# Refining a nanobody against a MarR family regulator

The target is a DNA-binding MarR family transcriptional regulator from Alphaproteobacteria: MMIDGYVSATGVGDVDAVAQALSMMREASQLERLLDAYFNSHSLSQLKFHILIVIDREPDTDSLRQSEINQRLDISKPVLHRTVASLLKDGLLVRRDDPEDSRAHRLALTDASKTVLASILPGYFETISDFMEKQP

The starting binder is a nanobody, numbered sequentially rather than by an antibody scheme: EVQLVESGGGLVQAGGSLRLSCVASGITDGLKLMAWYRQPPGNERDWVATIGRRTIRYADSVKGRFTVSRDNAKNTLYLQMNSLEPEDTATYYCWDGWNQIWGQGTLVTVSS

This is the structural model for those sequences.
């Protein structure tokens, strides 16, 4: 309805494609808010969770360099640095020496973070499933 | 419009029990992600427990003493609080994470 007015006024775009894109953005925003609510009730941010998951799901290793985590999450280096520092302070990550480069450090999960993931993951998947069931 | 109304708070002796209720109105699809929080006098609101359709988590400070549950037919969330300690004194709030709505709170006072 509002989109139709803008497309008509500009003479540019496909009304259905624009409406679909805006609907997708709105649904993504709604899901993001719901997941933030879920993680805030557990004193864990989505970014902290994503860092832990990226390391946990790595198929061939149990640790990653911070640069490798950055590549997978595509976030700013300062934000990642501060968040990793918080996870290290909270005992959810540990630094290890890199066997291939003695000057490099790798980040690995601790038993505490594995326990946290095991406790949080079922509700996380349930929340996403509930959200996706309401989609047309 | 979704509304949450808590009840069941009051004064109780240490070691005692209380059951809080949170009645949700305006809910059309049943209860989804729900939680209990509490705010001790002069302090920030602290998380107590979260309940989804099949999942439940508790804060370490209440694990083993508190039980969250719900009655979907009545759209009501419960918090059973046992072995209460003076440190449990707070205003307890129901929170609907799905709709991001807070209840008004119910005061629990645990005397020593």
């Amino acid at each position: 309805m509002m989109i139709d007015g803008y497309v008509s006024a500009t003479g540019v775009g496909d009304v259905d494609a624009v409406a679909q894109a805006l609907s997708m953005m709105r649904e993504a925003s709604q899901l993001e808010r719901l997941l933030d609510a879920y993680f805030n009730s557990h004193s864990l941010s989505q970014l902290k969770f994503h860092i832990l998951i990226v390391i946990d799901r790595e198929p061939d290793t149990d640790s990653l360099r911070q640069s490798e985590i950055n590549q997978r999450l595509d976030i700013s280096k300062p934000v990642l640095h501060r968040t990793v520092a918080s996870l290290l302070k909270d005992g959810l990550l540990v630094r290890r020496d890199d066997p291939e480069d003695s000057r490099a450090h790798r980040l690995a999960l601790t038993d505490a973070s594995k326990t946290v993931l095991a406790s949080i993951l079922p509700g996380y998947f349930e929340t996403i499933s509930d959200f996706m069931e309401k989609q047309p | 419009e979704v509304q949450l109304v808590e009840s069941g708070g009051g004064l109780v002796q240490a070691g005692g029990s209380l059951r809080l209720s949170c009645v949700a109105s305006g809910i059309t699809d049943g209860l989804k992600l729900m939680a209990w929080y509490r705010q001790p006098p002069g302090n920030e609101r602290d998380w107590v427990a979260t309940i989804g359709r099949r999942t439940i988590r508790y804060a370490d400070s209440v694990k083993g003493r508190f039980t969250v549950s719900r009655d979907n037919a009545k759209n009501t969330l419960y918090l059973q609080m046992n072995s209460l300690e003076p440190e449990d004194t707070a205003t307890y709030y129901c929170w609907d994470g799905w709709n991001q709505i807070w209840g008004q709170g119910t005061l629990v006072t645990v005397s020593s």

All structures and binding effects described here are computed, not measured.

The site is helical. One target stretch presents L34, A37, Y38, S41 and H42, while another runs from S119 past P122 to the acidic E126, D130 and E133. The binder's framework meets the first, its CDR2 follows the second, and W98 in its CDR3 bridges them. Each variant is made from the incumbent, the best design so far.

## CDR2 and its neighboring loops

The first variant is G52A/R57H, both in CDR2. G52 grazes target E126, while R57 hydrogen-bonds to target H42 and S119 and rests against I120. The predicted effect on binding is strongly unfavorable. No reliable pose emerges. Histidine may be unable to reach arginine's partners, but its effect cannot be separated from the alanine's.

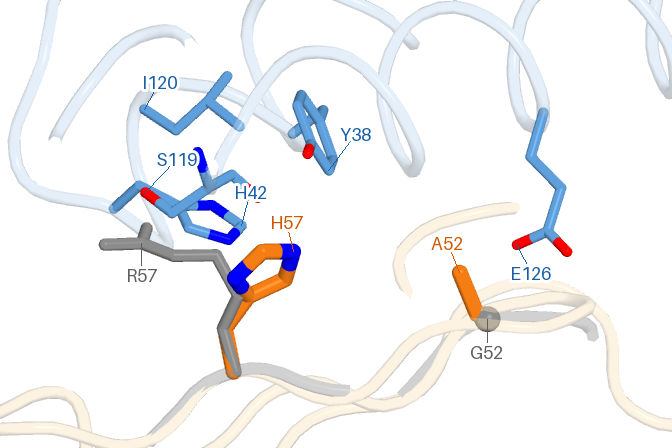
G52A/R57H is overlaid on the earlier pose near target Y38, H42, S119 and E126, with old side chains gray, new ones orange and target residues blue. Each close-up shows one of several predicted models, with close polar atoms joined by dashes; some don't hold up in repeat predictions, and the text doesn't count them.

D29Q/W95Y changes a CDR1 aspartate with no steady partner and a CDR3 tryptophan lying against target A37. Predicted affinity is about maintained, and the starting design remains the incumbent. Q29 stays free and Y95 still covers A37, although binder R53 and R57 lose their packing on target D130 and S119, respectively. A smaller aromatic ring seems able to supply the A37 contact.

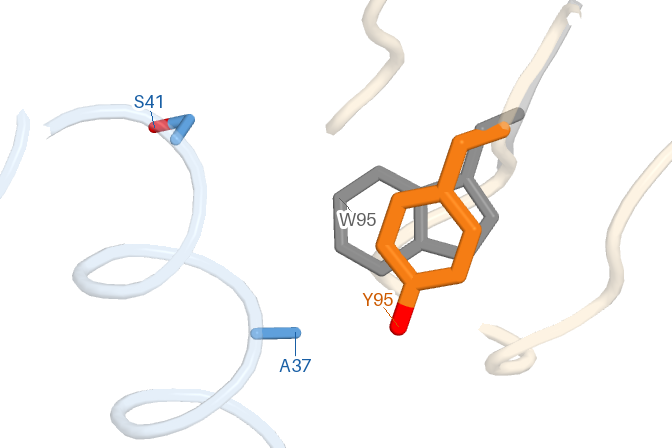
W95Y is shown beside target A37 and S41.

R53Q/T55P/R57M/Q100H alters several polar contacts. R53 binds target E126 through its backbone and forms a salt bridge with D130. T55 hydrogen-bonds to target E126 beside P122 and G123, R57 holds target H42 and S119, and Q100 in CDR3 bonds to the backbone of target R33. With these edits, the binder is expected to bind far less tightly. It cannot be placed with confidence, perhaps because several hydrogen bonds go at once while proline constrains the loop.

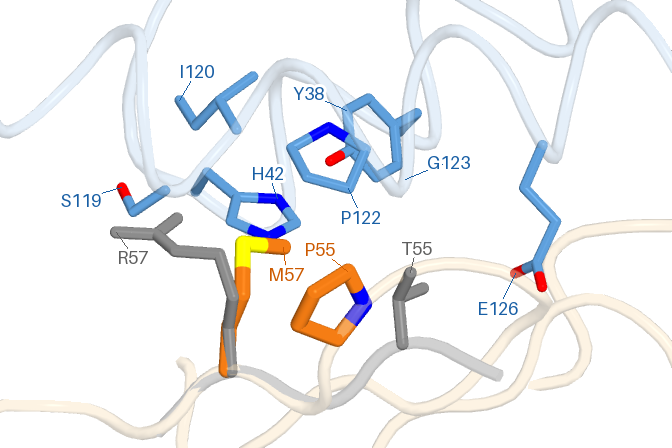
R57M and T55P are overlaid on the earlier pose near target H42, S119, P122 and E126.

G52Q/R57Q replaces the glycine near target E126 and the arginine on target H42 and S119. Modelled recognition of the target is better, and this variant becomes the incumbent. Q52 lies against target Y38, G123 and E126, hydrogen-bonding to T127 and the G123 backbone. Q57 bonds to target Y38 and H42. Glutamine at 52 plausibly fills space that glycine leaves empty, though either edit could contribute.

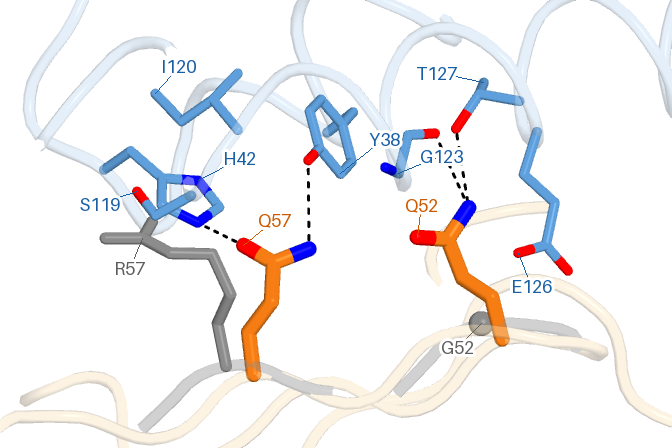
G52Q/R57Q is shown among target Y38, H42, G123, E126 and T127.

## The surface around target Y38

L33V/R54D shortens the CDR1 leucine resting on target Y38 and reverses the charge of R54, which lies against target E126 and bonds to it through the backbone. The prediction classifies this variant as strongly affinity-reducing. No dependable pose results. Aspartate is probably repelled by the acidic helix, and valine may fall short of Y38.

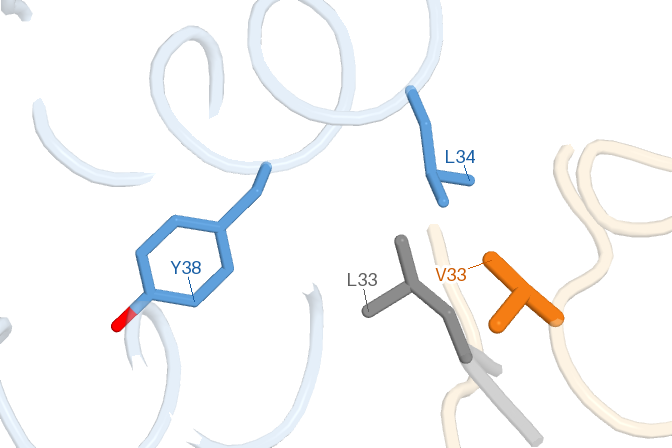
L33V is shown beside target L34 and Y38.

L33S/T50F/R53N/T55S edits the same leucine and three CDR2 residues. T50 skims target S41, R53 pairs with target D130 and E133, and T55 meets target P122 and E126. The computed call on binding is strongly unfavorable. Without a trustworthy pose, possible causes include lost leucine packing, lost salt bridges and crowding by phenylalanine.

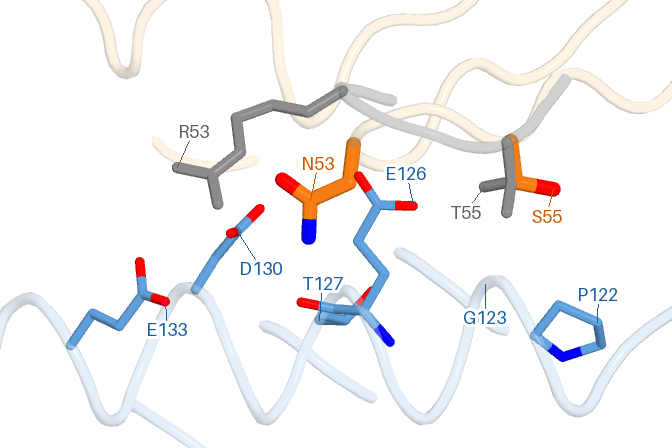
R53N and T55S are overlaid on the earlier pose near target P122, E126, D130 and E133.

L33N/G97N puts amides in place of the leucine on target Y38 and a CDR3 glycine that brushes target L34 and A37. Predicted affinity decreases sharply. The binder finds no convincing placement. A polar residue may be a poor substitute for leucine against the aromatic ring, but this pair isolates neither edit.

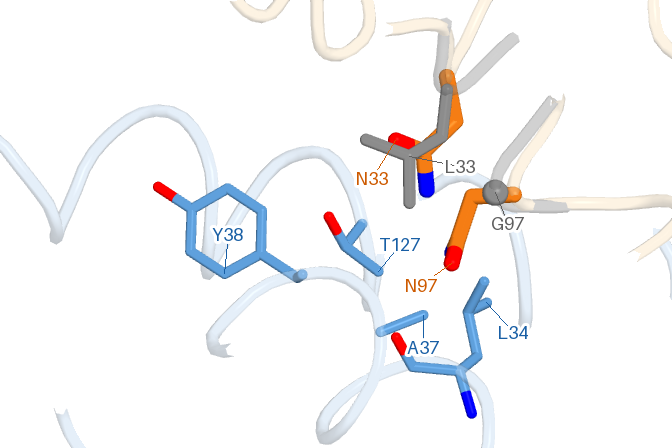
L33N/G97N is overlaid on the earlier pose near target L34, A37, Y38 and T127.

L33D/G97V changes those positions again, next to target Y38, L34 and A37. The binder is expected to bind much less tightly. Again no pose is reliable. Burying a charge where leucine sits would be costly, and valine may not suit a backbone shaped by glycine. The incumbent still carries only G52Q/R57Q.

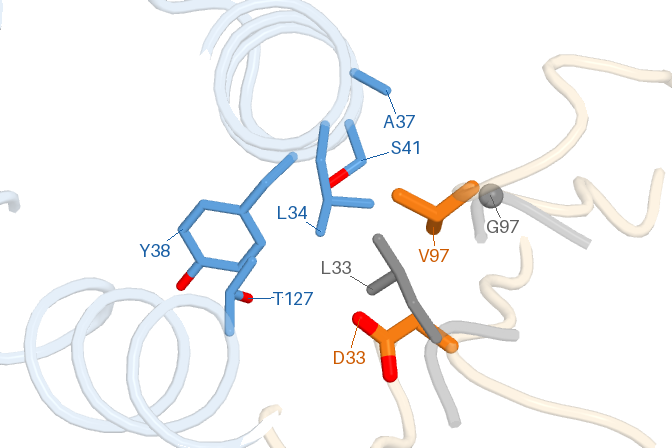
L33D/G97V is shown with target L34, A37, Y38, S41 and T127.

## CDR3 and the helix bearing target A37

T50S/Q100Y edits two lightly engaged residues, T50 near target S41 and Q100 near target R33 and A37. Modelled recognition is poorer. S50 remains marginal, while Y100 lies against R33 and A37 and hydrogen-bonds to the backbone of target L34. These added contacts do not explain the decline.

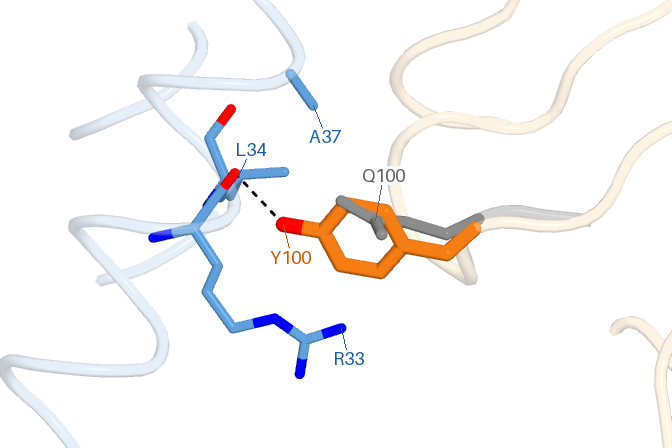
Q100Y is shown beside target R33, L34 and A37.

K32V/W95F replaces a CDR1 lysine just reaching target D130 and the tryptophan on target A37. The predicted classification is affinity-reducing. V32 rests on D130 and F95 keeps A37, while binder D29 gains a salt bridge to target K134 and binder L33 reaches target L34. Losing a positive charge near the acidic helix, or some aromatic surface, may outweigh those gains.

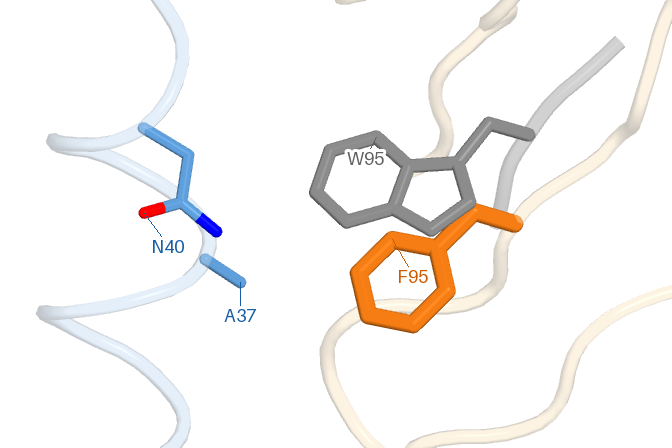
W95F is shown beside target A37 and N40.

Q52G/Q57V/G97N/Q100L removes the glutamine bonded to target G123 and T127 and the one bonded to target Y38 and H42. It also changes G97 and Q100, both in slight contact with target A37. The computed call on binding is favorable, and all four edits pass into the new incumbent.

N97 now lies against target Y38 and hydrogen-bonds to T127, apparently taking over the role of Q52. V57 covers target S119 and P122, L100 covers target A37, and binder L33 extends its contacts to target G123 and E126. No single edit can take the credit. Still, G97N is tolerated here, which suggests that the result for L33N/G97N stems from losing leucine or from N97 competing with Q52 for space.

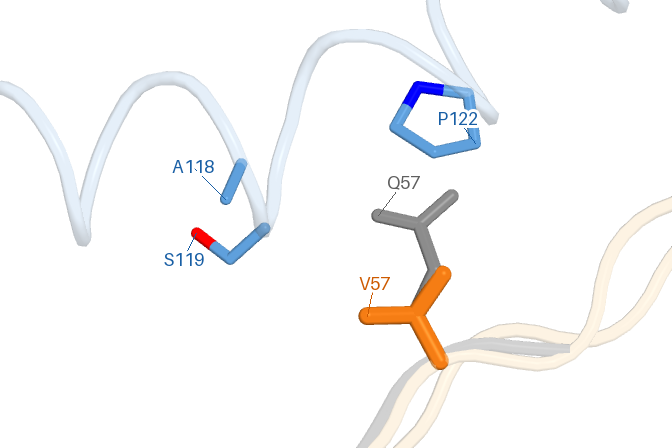
Q57V is shown near target A118, S119 and P122, with the old binder overlaid on the new pose.

L33I/L100F changes the leucine spanning target Y38, G123 and E126 and the leucine on target A37. Predicted affinity decreases. F100 spreads across target R33, L34 and A37, but I33 keeps only E126, and framework Y37 of the binder loses its hydrogen bonds to target S41. Leucine's shape may matter at 33, or the larger ring at 100 may shift the binder.

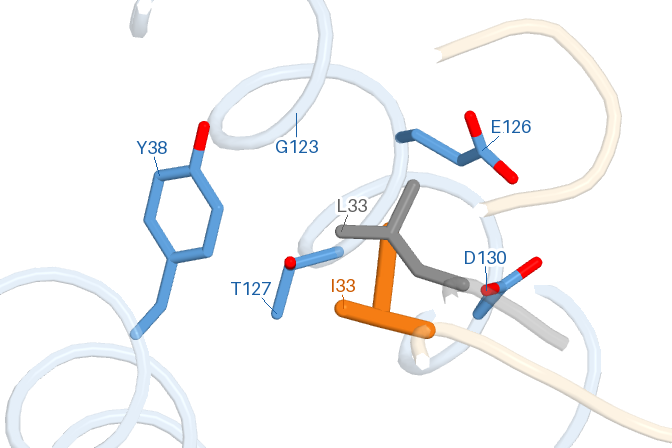
L33I is shown among target Y38, G123, E126, T127 and D130.

## CDR2 along target P122 and E126

R53K/T55V exchanges the arginine paired with target E133 and the threonine that touches target P122 and hydrogen-bonds to E126. The binder is expected to bind about as tightly, so the incumbent stays. K53 preserves the salt bridge and backbone bond, V55 rests against P122 and E126, and binder R54 gains a salt bridge to E126. Positive charge seems sufficient at 53, and the hydroxyl at 55 appears dispensable.

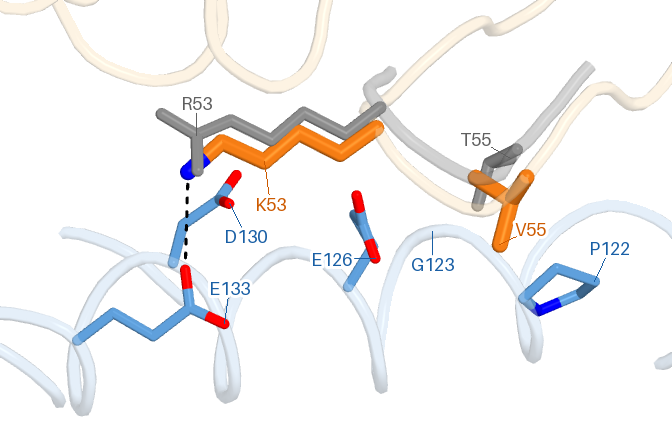
R53K/T55V is shown with target P122, E126, D130 and E133.

T55I/L100V replaces that threonine on target P122 and E126 and shortens the leucine on target A37. Modelled recognition is better, making this variant the incumbent. I55 lies against P122 and E126, and V100 retains A37. Binder R54 again gains a salt bridge to E126, while binder V57 loses target S119. Isoleucine may cover the proline ring and glutamate's aliphatic stem more fully than valine does, although the smaller residue at 100 could also be responsible.

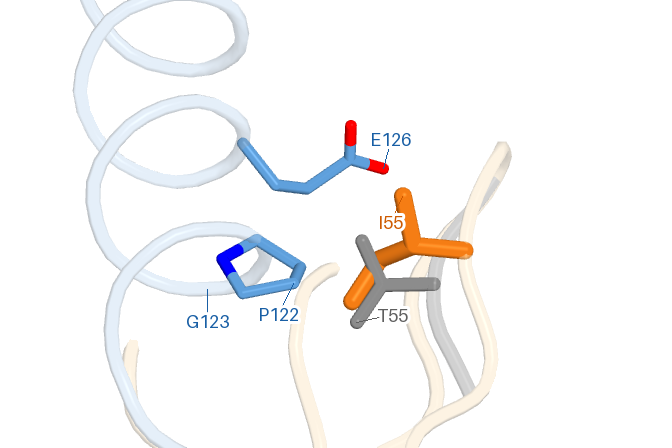
T55I is shown beside target P122, G123 and E126.

G52R/R54E changes the glycine skimming target E126 and the arginine that now forms salt bridges with target E126, D130 and E133. The prediction classifies it as strongly affinity-reducing, and neither edit is kept. No credible pose is found. Glutamate probably turns attraction into repulsion, while arginine at 52 may crowd the space near binder N97.

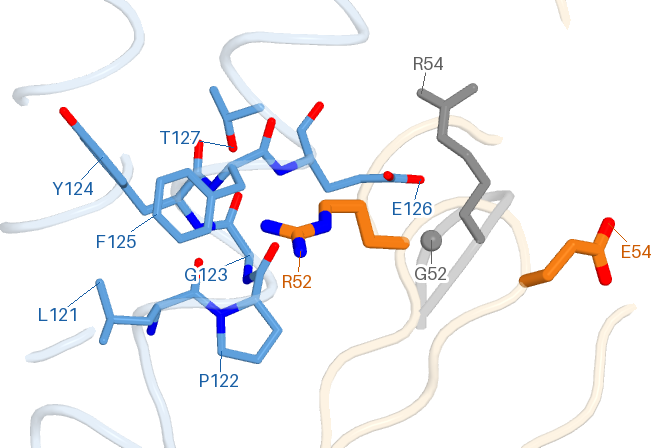
G52R/R54E is overlaid on the earlier pose along target L121 through T127.

## The whole interface

The best design carries T55I/R57V/G97N/Q100V relative to the start: EVQLVESGGGLVQAGGSLRLSCVASGITDGLKLMAWYRQPPGNERDWVATIGRRIIVYADSVKGRFTVSRDNAKNTLYLQMNSLEPEDTATYYCWDNWNVIWGQGTLVTVSS

It is predicted to bind far better than the starting nanobody, with moderate confidence in the modelled interface.

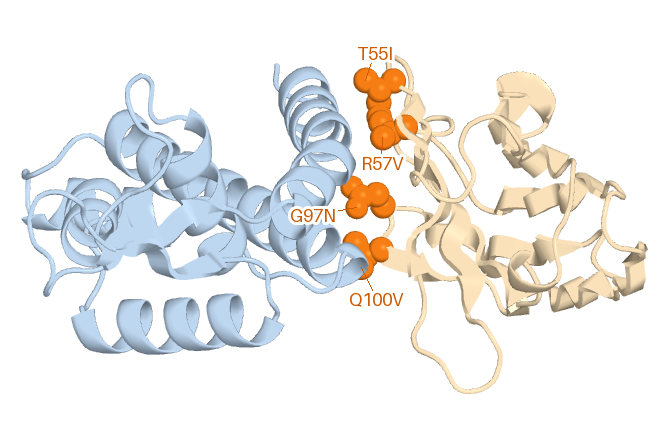
The final complex shows the target in pale blue and the binder in pale orange, with side chains that differ from the start as orange spheres.

Because every variant combines edits, preferences at single positions remain inferences. The predictions favor positive charge at binder positions 53 and 54, facing target E126, D130 and E133. They favor branched hydrophobic residues at 55 and 57 over target P122, and a compact aliphatic residue at 100 over target A37.

Near target Y38, they favor leucine at binder position 33 and an amide that hydrogen-bonds to target T127, supplied by Q52 or, in the best design, N97. Binder W98 covers target L34, D130, F131 and K134, while framework Y37 and W47 hold target S41 and H42. These three binder residues carry much of the interface, but alternatives to them are untested.

The predictions argue against acidic residues at 54, replacing L33, and aromatic rings at 100, even where a ring adds contacts.